# Redesigning a nanobody against the toxin RelE

RelE is the toxin of a bacterial toxin–antitoxin pair, or addiction module. The site considered here spans a strand (residues 2–5), a loop (11–13) and helical surface between residues 15 and 38.

Target sequence: MKVTFAAGASGRSYFEKFIEGLSVQDRAVVLAVFKDIQDHGFDAKGCEFRPIEGKLWEIKIRAPTGGYRFFYAMFATGHIHVLHSYKKQGRKAPVKELEVARKRLREDLGHEK

Starting nanobody: QVQLQESGGGLVQPGGSLRLSCSASGSSFIVLTFGWYRQALGKQRELVANISLDGKTNYIDSVKGRFTISRDNAKNMVYLQMNSLKPEDTAVYFCNAEAVTIRGEFEFGDYWGQGTQVTVSS

A model of the two together, with the target as the first chain:
């Protein structure tokens, strides 16, 4: 599975910035799961894949200090593009996080990207 | 894109100590696992010890209790403290990093240093 990340104008991915903000314990778990996704695709362990809306899907990862969510889209067979990362707070997914993912999906899937 | 530089090798008498260091440098990378491997003349390279990002360690039986691996995540450094050295510890010691680069694409890679000679002469 090819895994790519949405990035800002500097070229630095939003995922990289998010990962740097995690505790070392949680960072280790998240990175290990993404390696397993790269190696095993949707058969990866330690995560769940959930449809959200349209092309948007969600990867759910439980880590030592909390739950993490990663909005992604399939850009091609065998290629996921991670759009937005956040730490789950409470029972409801924040509308703000979903709107960030929608915006980045439009930007990165843009007709002439 | 990750470069490794070892230091701290040398000649030491049996029972002596050495501390190996290895620095990892590059952009947009995270080392998941640092390892020390060694290769004696005429033998295959073998794992000596490794340490994960969250600090879990593994050692081969022949070095347990004598060698200690540690890492400094802020500096991207890994260390091998070698105590009670024996002639059979004589080898070239290699730093290894299993790292991920996360600039645009998630890429997993294995990176190796050039090696540092450790000689324990009787």
């Amino acid at each position: 599975m090819k895994v790519t990340f949405a990035a800002g104008a500097s070229g630095r991915s939003y995922f990289e910035k998010f990962i740097e903000g995690l505790s070392v314990q949680d960072r280790a778990v998240v990175l290990a799961v993404f390696k397993d996704i790269q190696d095993h695709g949707f058969d990866a362990k330690g995560c769940e894949f959930r449809p959200i809306e349209g092309k948007l899907w969600e990867i759910k990862i439980r880590a030592p200090t909390g739950g993490y969510r990663f909005f992604y889209a399939m850009f091609a067979t065998g290629h996921i593009h991670v759009l937005h990362s956040y730490k789950k707070q409470g029972r409801k997914a924040p509308v703000k996080e979903l709107e960030v993912a929608r915006k980045r999906l439009r930007e990165d899937l843009g007709h002439e990207k | 894109q990750v470069q490794l530089q070892e230091s701290g090798g040398g000649l030491v008498q049996p029972g002596g100590s050495l501390r190996l260091s290895c620095s990892a440098s590059g952009s947009s990378f995270i080392v998941l696992t640092f390892g020390w491997y060694r290769q004696a003349l005429g033998k295959q390279r073998e794992l000596v010890a490794n340490i994960s990002l969250d600090g879990k360690t593994n050692y081969i039986d022949s070095v347990k209790g004598r060698f200690t691996i540690s890492r400094d995540n802020a500096k991207n450094m890994v260390y091998l403290q070698m105590n009670s050295l024996k002639p059979e510890d004589t080898a070239v010691y290699f730093c290894n990093a299993e790292a991920v680069t996360i600039r645009g694409e998630f890429e997993f890679g294995d990176y190796w240093g050039q090696g540092t000679q450790v000689t324990v002469s009787s």

Numbering runs sequentially along each chain, without an antibody scheme. Every replacement is in the nanobody, and each design builds on and is compared with the best design so far. All structures and effects on binding are computed, not measured.

## D54L/F106T

D54 in CDR2 rests against target A28. F106 in CDR3 nestles among target V3, F5, F34, K35 and Q38, and its backbone hydrogen-bonds to V3 and Q38. Does this pair tighten or loosen the grip?

Prediction: it loosens it greatly. No reliable pose emerges. Threonine may leave the ring's pocket underfilled, though D54L could contribute.

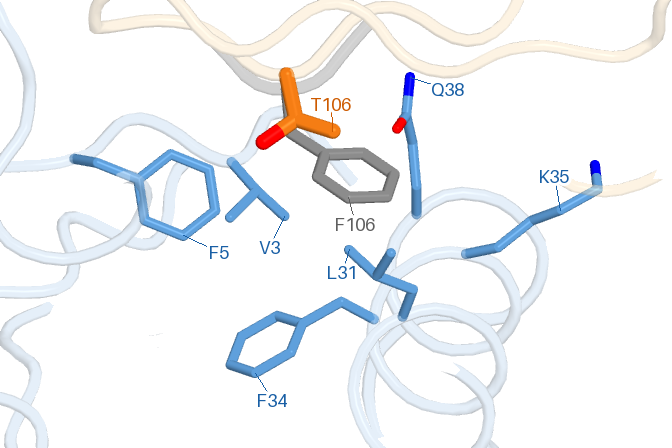
F106T near target V3, F5 and F34, with the old side chain gray, the new one orange and target residues blue. Throughout, dashed lines are the polar contacts of just the one model drawn; only those that persist from model to model count as bonds in the text.

## G104M/F106G

CDR3's G104 pairs backbone to backbone with target F5, while F106 fills the neighboring pocket. Is this design a downgrade?

Prediction: yes, a severe one. The model cannot place the binder confidently. Glycine offers no side chain for the pocket and may make the loop floppier.

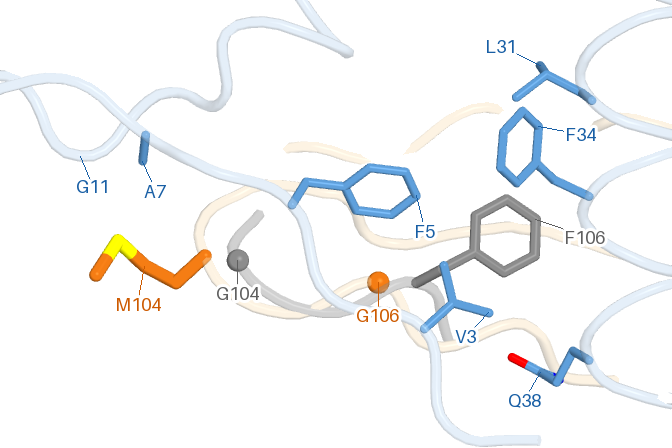
G104M/F106G with target V3, F5, A7 and F34.

## I30T/E105D

I30 in CDR1 touches target L31, and E105 in CDR3 lies along target K2 and T4. Do these replacements hurt or help?

Prediction: they hurt. T30 touches target A28 and L31, but D105, perhaps too short, finds no steady partner. The pose shifts, and binder L53 loses target V24 and R27.

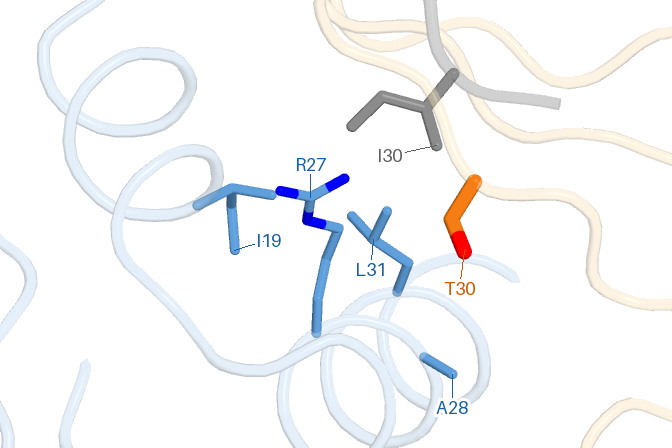
I30T beside target A28 and L31.

## S28R/L32F/L53N

In CDR1, S28 hydrogen-bonds to target E16 and L32 meets target L31. CDR2's L53 covers target V24, R27 and A28. Which way, if any, does binding move?

Prediction: sharply downward. The pose becomes uncertain. Extra bulk in CDR1 or a polar amide on the helix could be responsible.

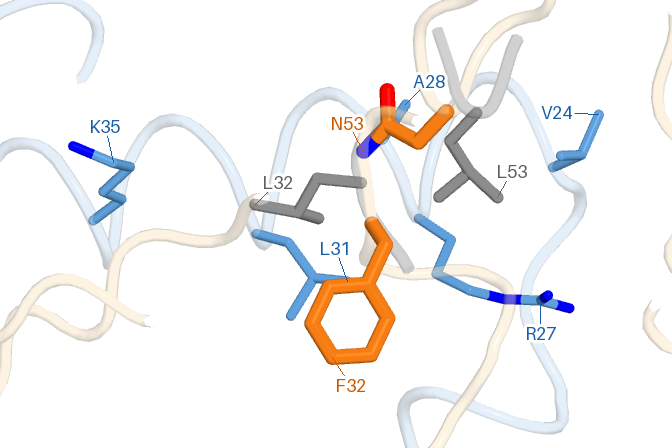
L32F/L53N, laid onto the earlier pose, with target V24, R27, A28 and L31.

## E107H/F108Y

In CDR3, E107 grazes target Q38 and F108 leans on target K35. Does this pair damage the interface?

Prediction: no, it likely benefits binding. H107 and Y108 keep the same partners, so contacts do not explain the gain. Both carry forward in the best design so far.

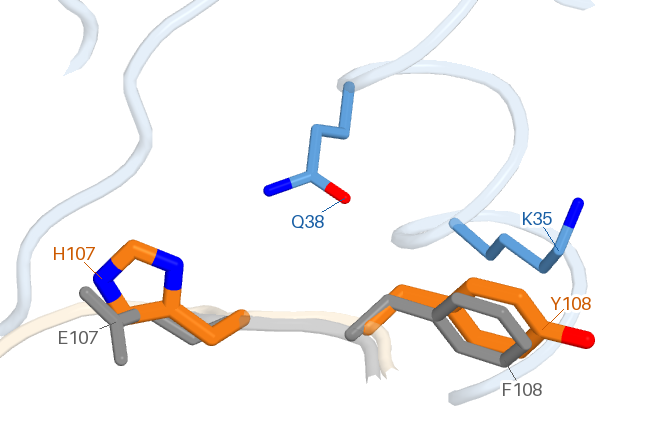
E107H/F108Y beside target K35 and Q38.

## S28V/R103N

S28 hydrogen-bonds to target E16, and CDR3's R103 to the backbone of target S10. Is this design worth synthesizing for tighter binding?

Prediction: no, it probably binds far worse. V28 touches E16 without a hydrogen bond, and N103 has no stable contact. A greasy group beside a carboxylate may compound the lost loop contact.

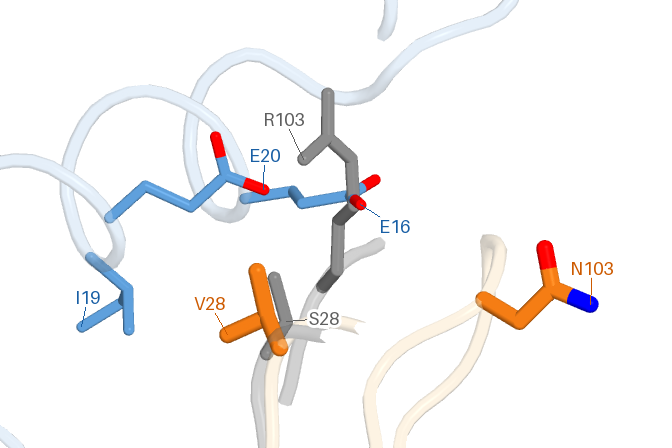
S28V/R103N near target E16, I19 and E20, with the old binder laid onto the new pose.

## L53F/F106W

L53 sits on target V24, R27 and A28, and F106 between the target's strand and helix. Do larger side chains tighten or loosen the hold?

Prediction: they loosen it drastically. No convincing complex forms in the model. Either ring may be too big for its space.

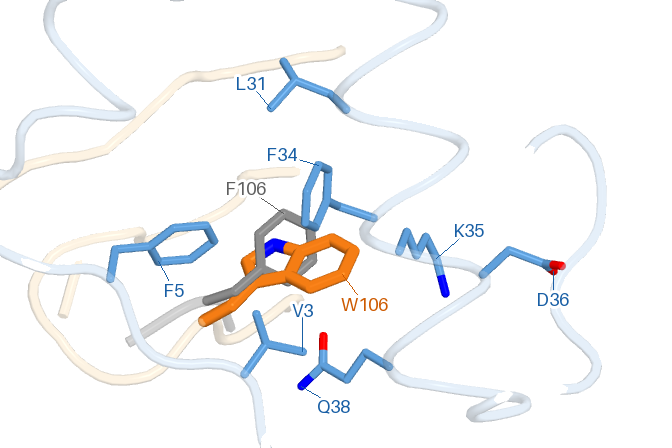
F106W among target V3, F5, F34 and K35.

## F106L/Y108Q

F106 and Y108 both contact target K35, with F106 also reaching the strand. Is replacing them a step down?

Prediction: yes, a long one. The binder has no dependable placement. Removing both rings plausibly strips away too much flat packing surface.

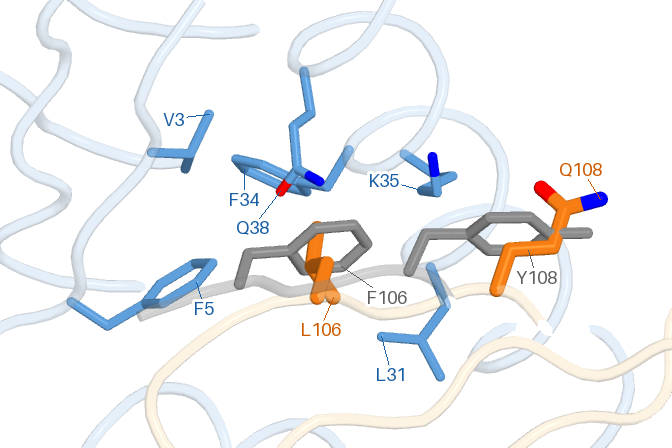
F106L/Y108Q with target F5, F34, K35 and Q38.

## V100F/F106S

CDR3's V100 touches target L31, near the pocket holding F106. Does this combination help or hurt?

Prediction: it hurts badly. The modelled pose is unreliable. A ring at 100 may crowd the helix while serine leaves the pocket empty.

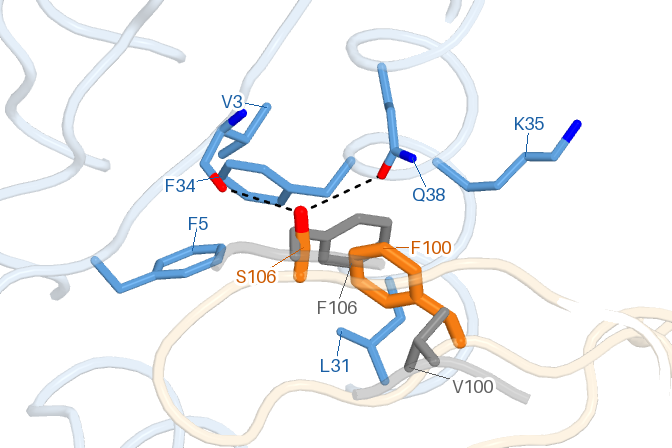
V100F/F106S with target F5, L31 and F34.

## I30F/L53V/R103K

I30 meets target L31, L53 spans target V24, R27 and A28, and R103 bonds to target S10's backbone. Where does binding go?

Prediction: downward. F30 adds target I19, E20 and R27, but V53 keeps only V24 and K103 has no lasting partner. The added packing apparently does not offset the losses.

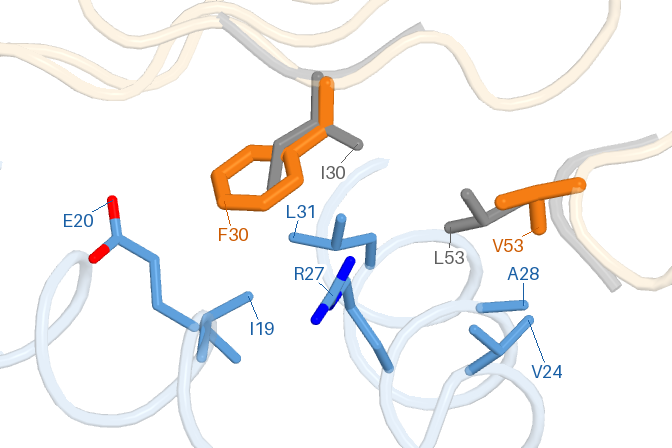
I30F/L53V against target I19, E20, V24, R27 and L31.

## L53M/I102T/R103T

L53 lies on the target helix, and R103 reaches target S10. CDR3's I102 touches target F15 and E16 and bonds through its backbone to target S13. Is the interface harmed?

Prediction: yes, binding likely suffers heavily. M53 preserves leucine's contacts, but T102 retains only F15 and T103 just brushes target E16. That points to the CDR3 replacements, without separating them.

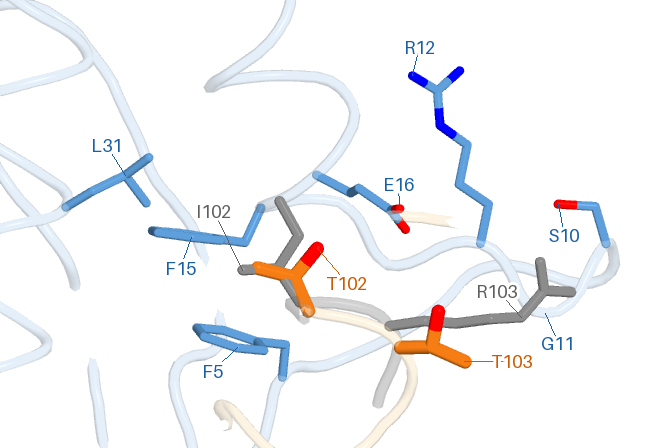
I102T/R103T near target S10, F15 and E16.

## R103S/G104T/F106N

R103 bonds to target S10, G104 pairs with target F5, and F106 occupies its pocket. Is this one worth making for a stronger grip?

Prediction: probably not, as binding looks unchanged. N106 keeps only F5, T104 maintains the pairing, and S103's backbone bonds to target S13. Binder Y108 gains hydrogen bonds to the backbone of target L31 and K35 and packs against Q38, which may compensate for the missing ring. The design is not adopted.

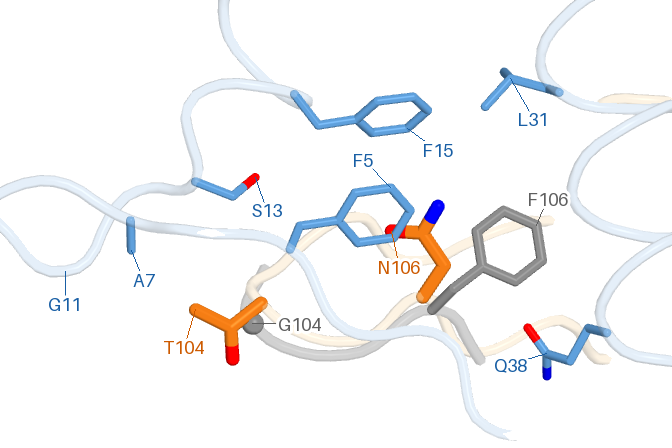
G104T/F106N with target F5, A7, G11 and Q38.

## S28D/L53A

S28 bonds to target E16, while L53 covers target V24, R27 and A28. Does the grip tighten or slacken?

Prediction: it slackens considerably. No trustworthy pose appears. Aspartate could repel E16, and alanine probably covers too little helix.

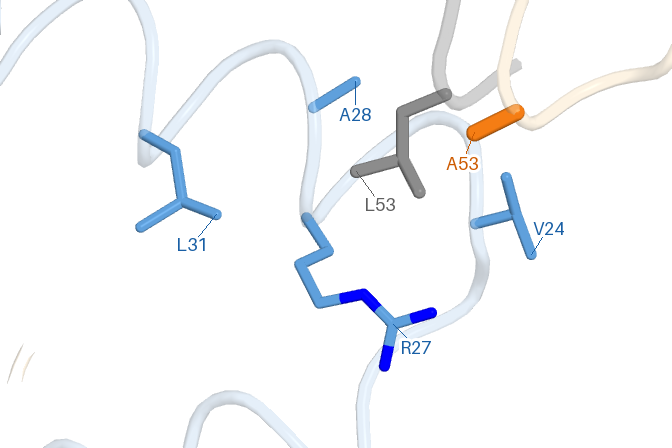
L53A facing target V24, R27 and A28.

## S28G/G104R

S28's partner is target E16, and G104 meets target F5 through backbone alone. Is this pair a downgrade?

Prediction: no, an upgrade. G28 only skims E16, so serine's hydrogen bond seems dispensable. R104 keeps the pairing and adds target A7. Binder I102 also reaches target I19, and R103's backbone bonds to target S13, suggesting a better-seated CDR3. Both replacements carry forward.

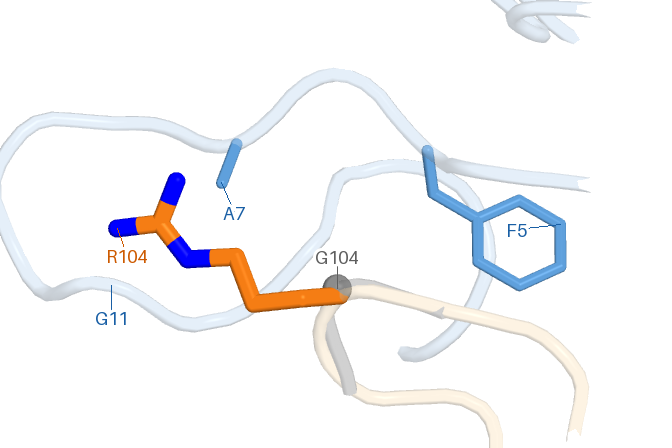
G104R beside target F5, A7 and G11.

## I30V/K56I/R104Y

I30 touches target L31, CDR2's K56 has no regular partner, and R104 engages target F5 and A7. Do these replacements hurt or help?

Prediction: they help. V30 keeps L31, and I56 stays clear of the target. Y104 preserves the F5 pairing, lies against target G11 and hydrogen-bonds to its backbone. Binder I102 loses F5, while R103 gains a salt bridge to target E16 but nears the like-charged R12. Tyrosine plausibly suits the backbone that glycine leaves exposed, though its share is not isolated. All three carry forward.

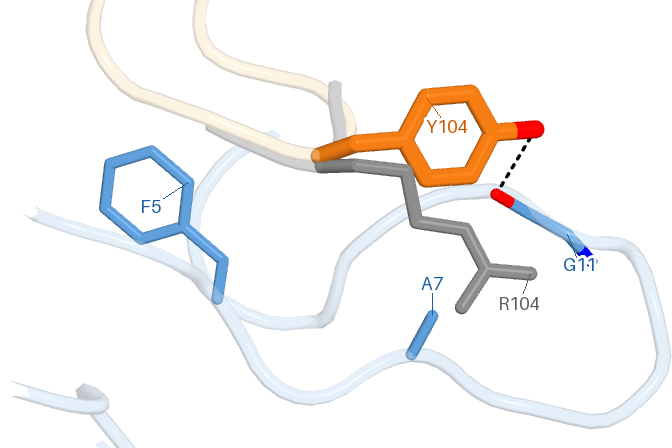
R104Y beside target F5, A7 and G11.

## Y104P/F106L/Y108V

Y104 holds target F5 and G11, F106 bridges the target's strand and helix, and Y108 rests on target K35. In what direction does binding move?

Prediction: steeply downward. P104 loses its contacts, probably because proline lacks the backbone NH used in strand pairing. L106 keeps the helix but loses target V3 and F5, while V108 still touches K35. CDR2 also lets go of target A28.

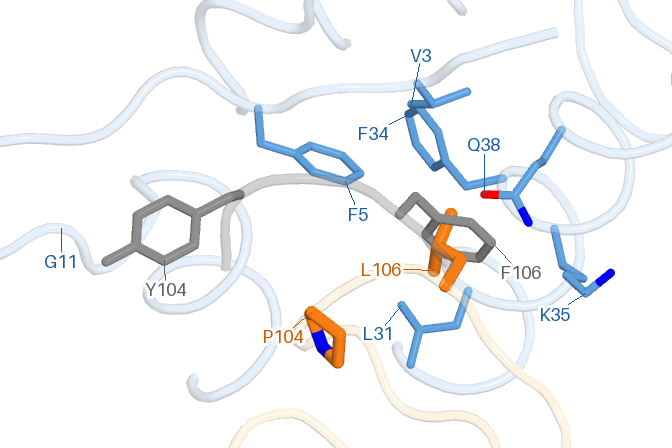
Y104P/F106L with target V3, F5, G11 and F34.

## V30T/I102K

V30 contacts target L31. I102 sits against target F15, E16 and I19, its backbone bonded to S13. Does this pair damage the interface?

Prediction: yes, binding likely suffers greatly. The model finds no secure pose. Both replacements put polar groups on largely greasy surface, and burying lysine's charge may be especially costly.

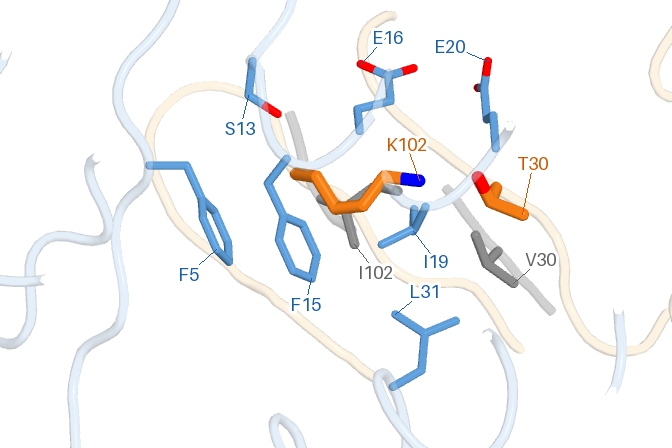
V30T/I102K near target F15, E16, I19 and L31.

## What the predictions favor against RelE

The best design overall carries S28G/I30V/K56I/G104Y/E107H/F108Y. It has a confidently modelled interface and is predicted to bind far better than the start.

Final nanobody: QVQLQESGGGLVQPGGSLRLSCSASGSGFVVLTFGWYRQALGKQRELVANISLDGITNYIDSVKGRFTISRDNAKNMVYLQMNSLKPEDTAVYFCNAEAVTIRYEFHYGDYWGQGTQVTVSS

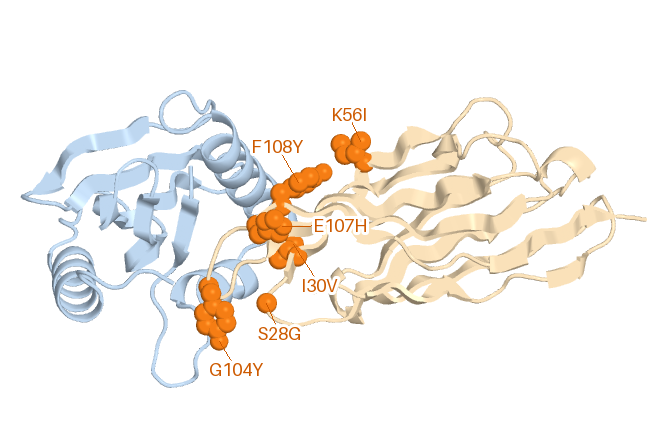
The final complex, with the target pale blue, the binder pale orange and side chains that differ from the start as orange spheres.

Because replacements came in groups, individual preferences are inferences. The predictions favor a CDR3 that pairs with the target's strand through binder positions 104 and 106. Position 104 accepts large side chains, with tyrosine reaching the target loop. Phenylalanine suits 106: its replacement was tolerated only in a design where Y108 gained contacts. Around these, the models favor isoleucine at 102 for target F15 and I19, arginine at 103 near target E16, glutamate at 105 along the strand, and an aromatic ring at 108 over target K35.

On the helix, they favor aliphatic binder residues at 30, 32 and 100 around target L31, and leucine at 53. Position 28 fares best as glycine or serine. The choices to avoid are proline at 104, polar side chains at 30 or 102, and markedly shrinking or enlarging 53 or 106.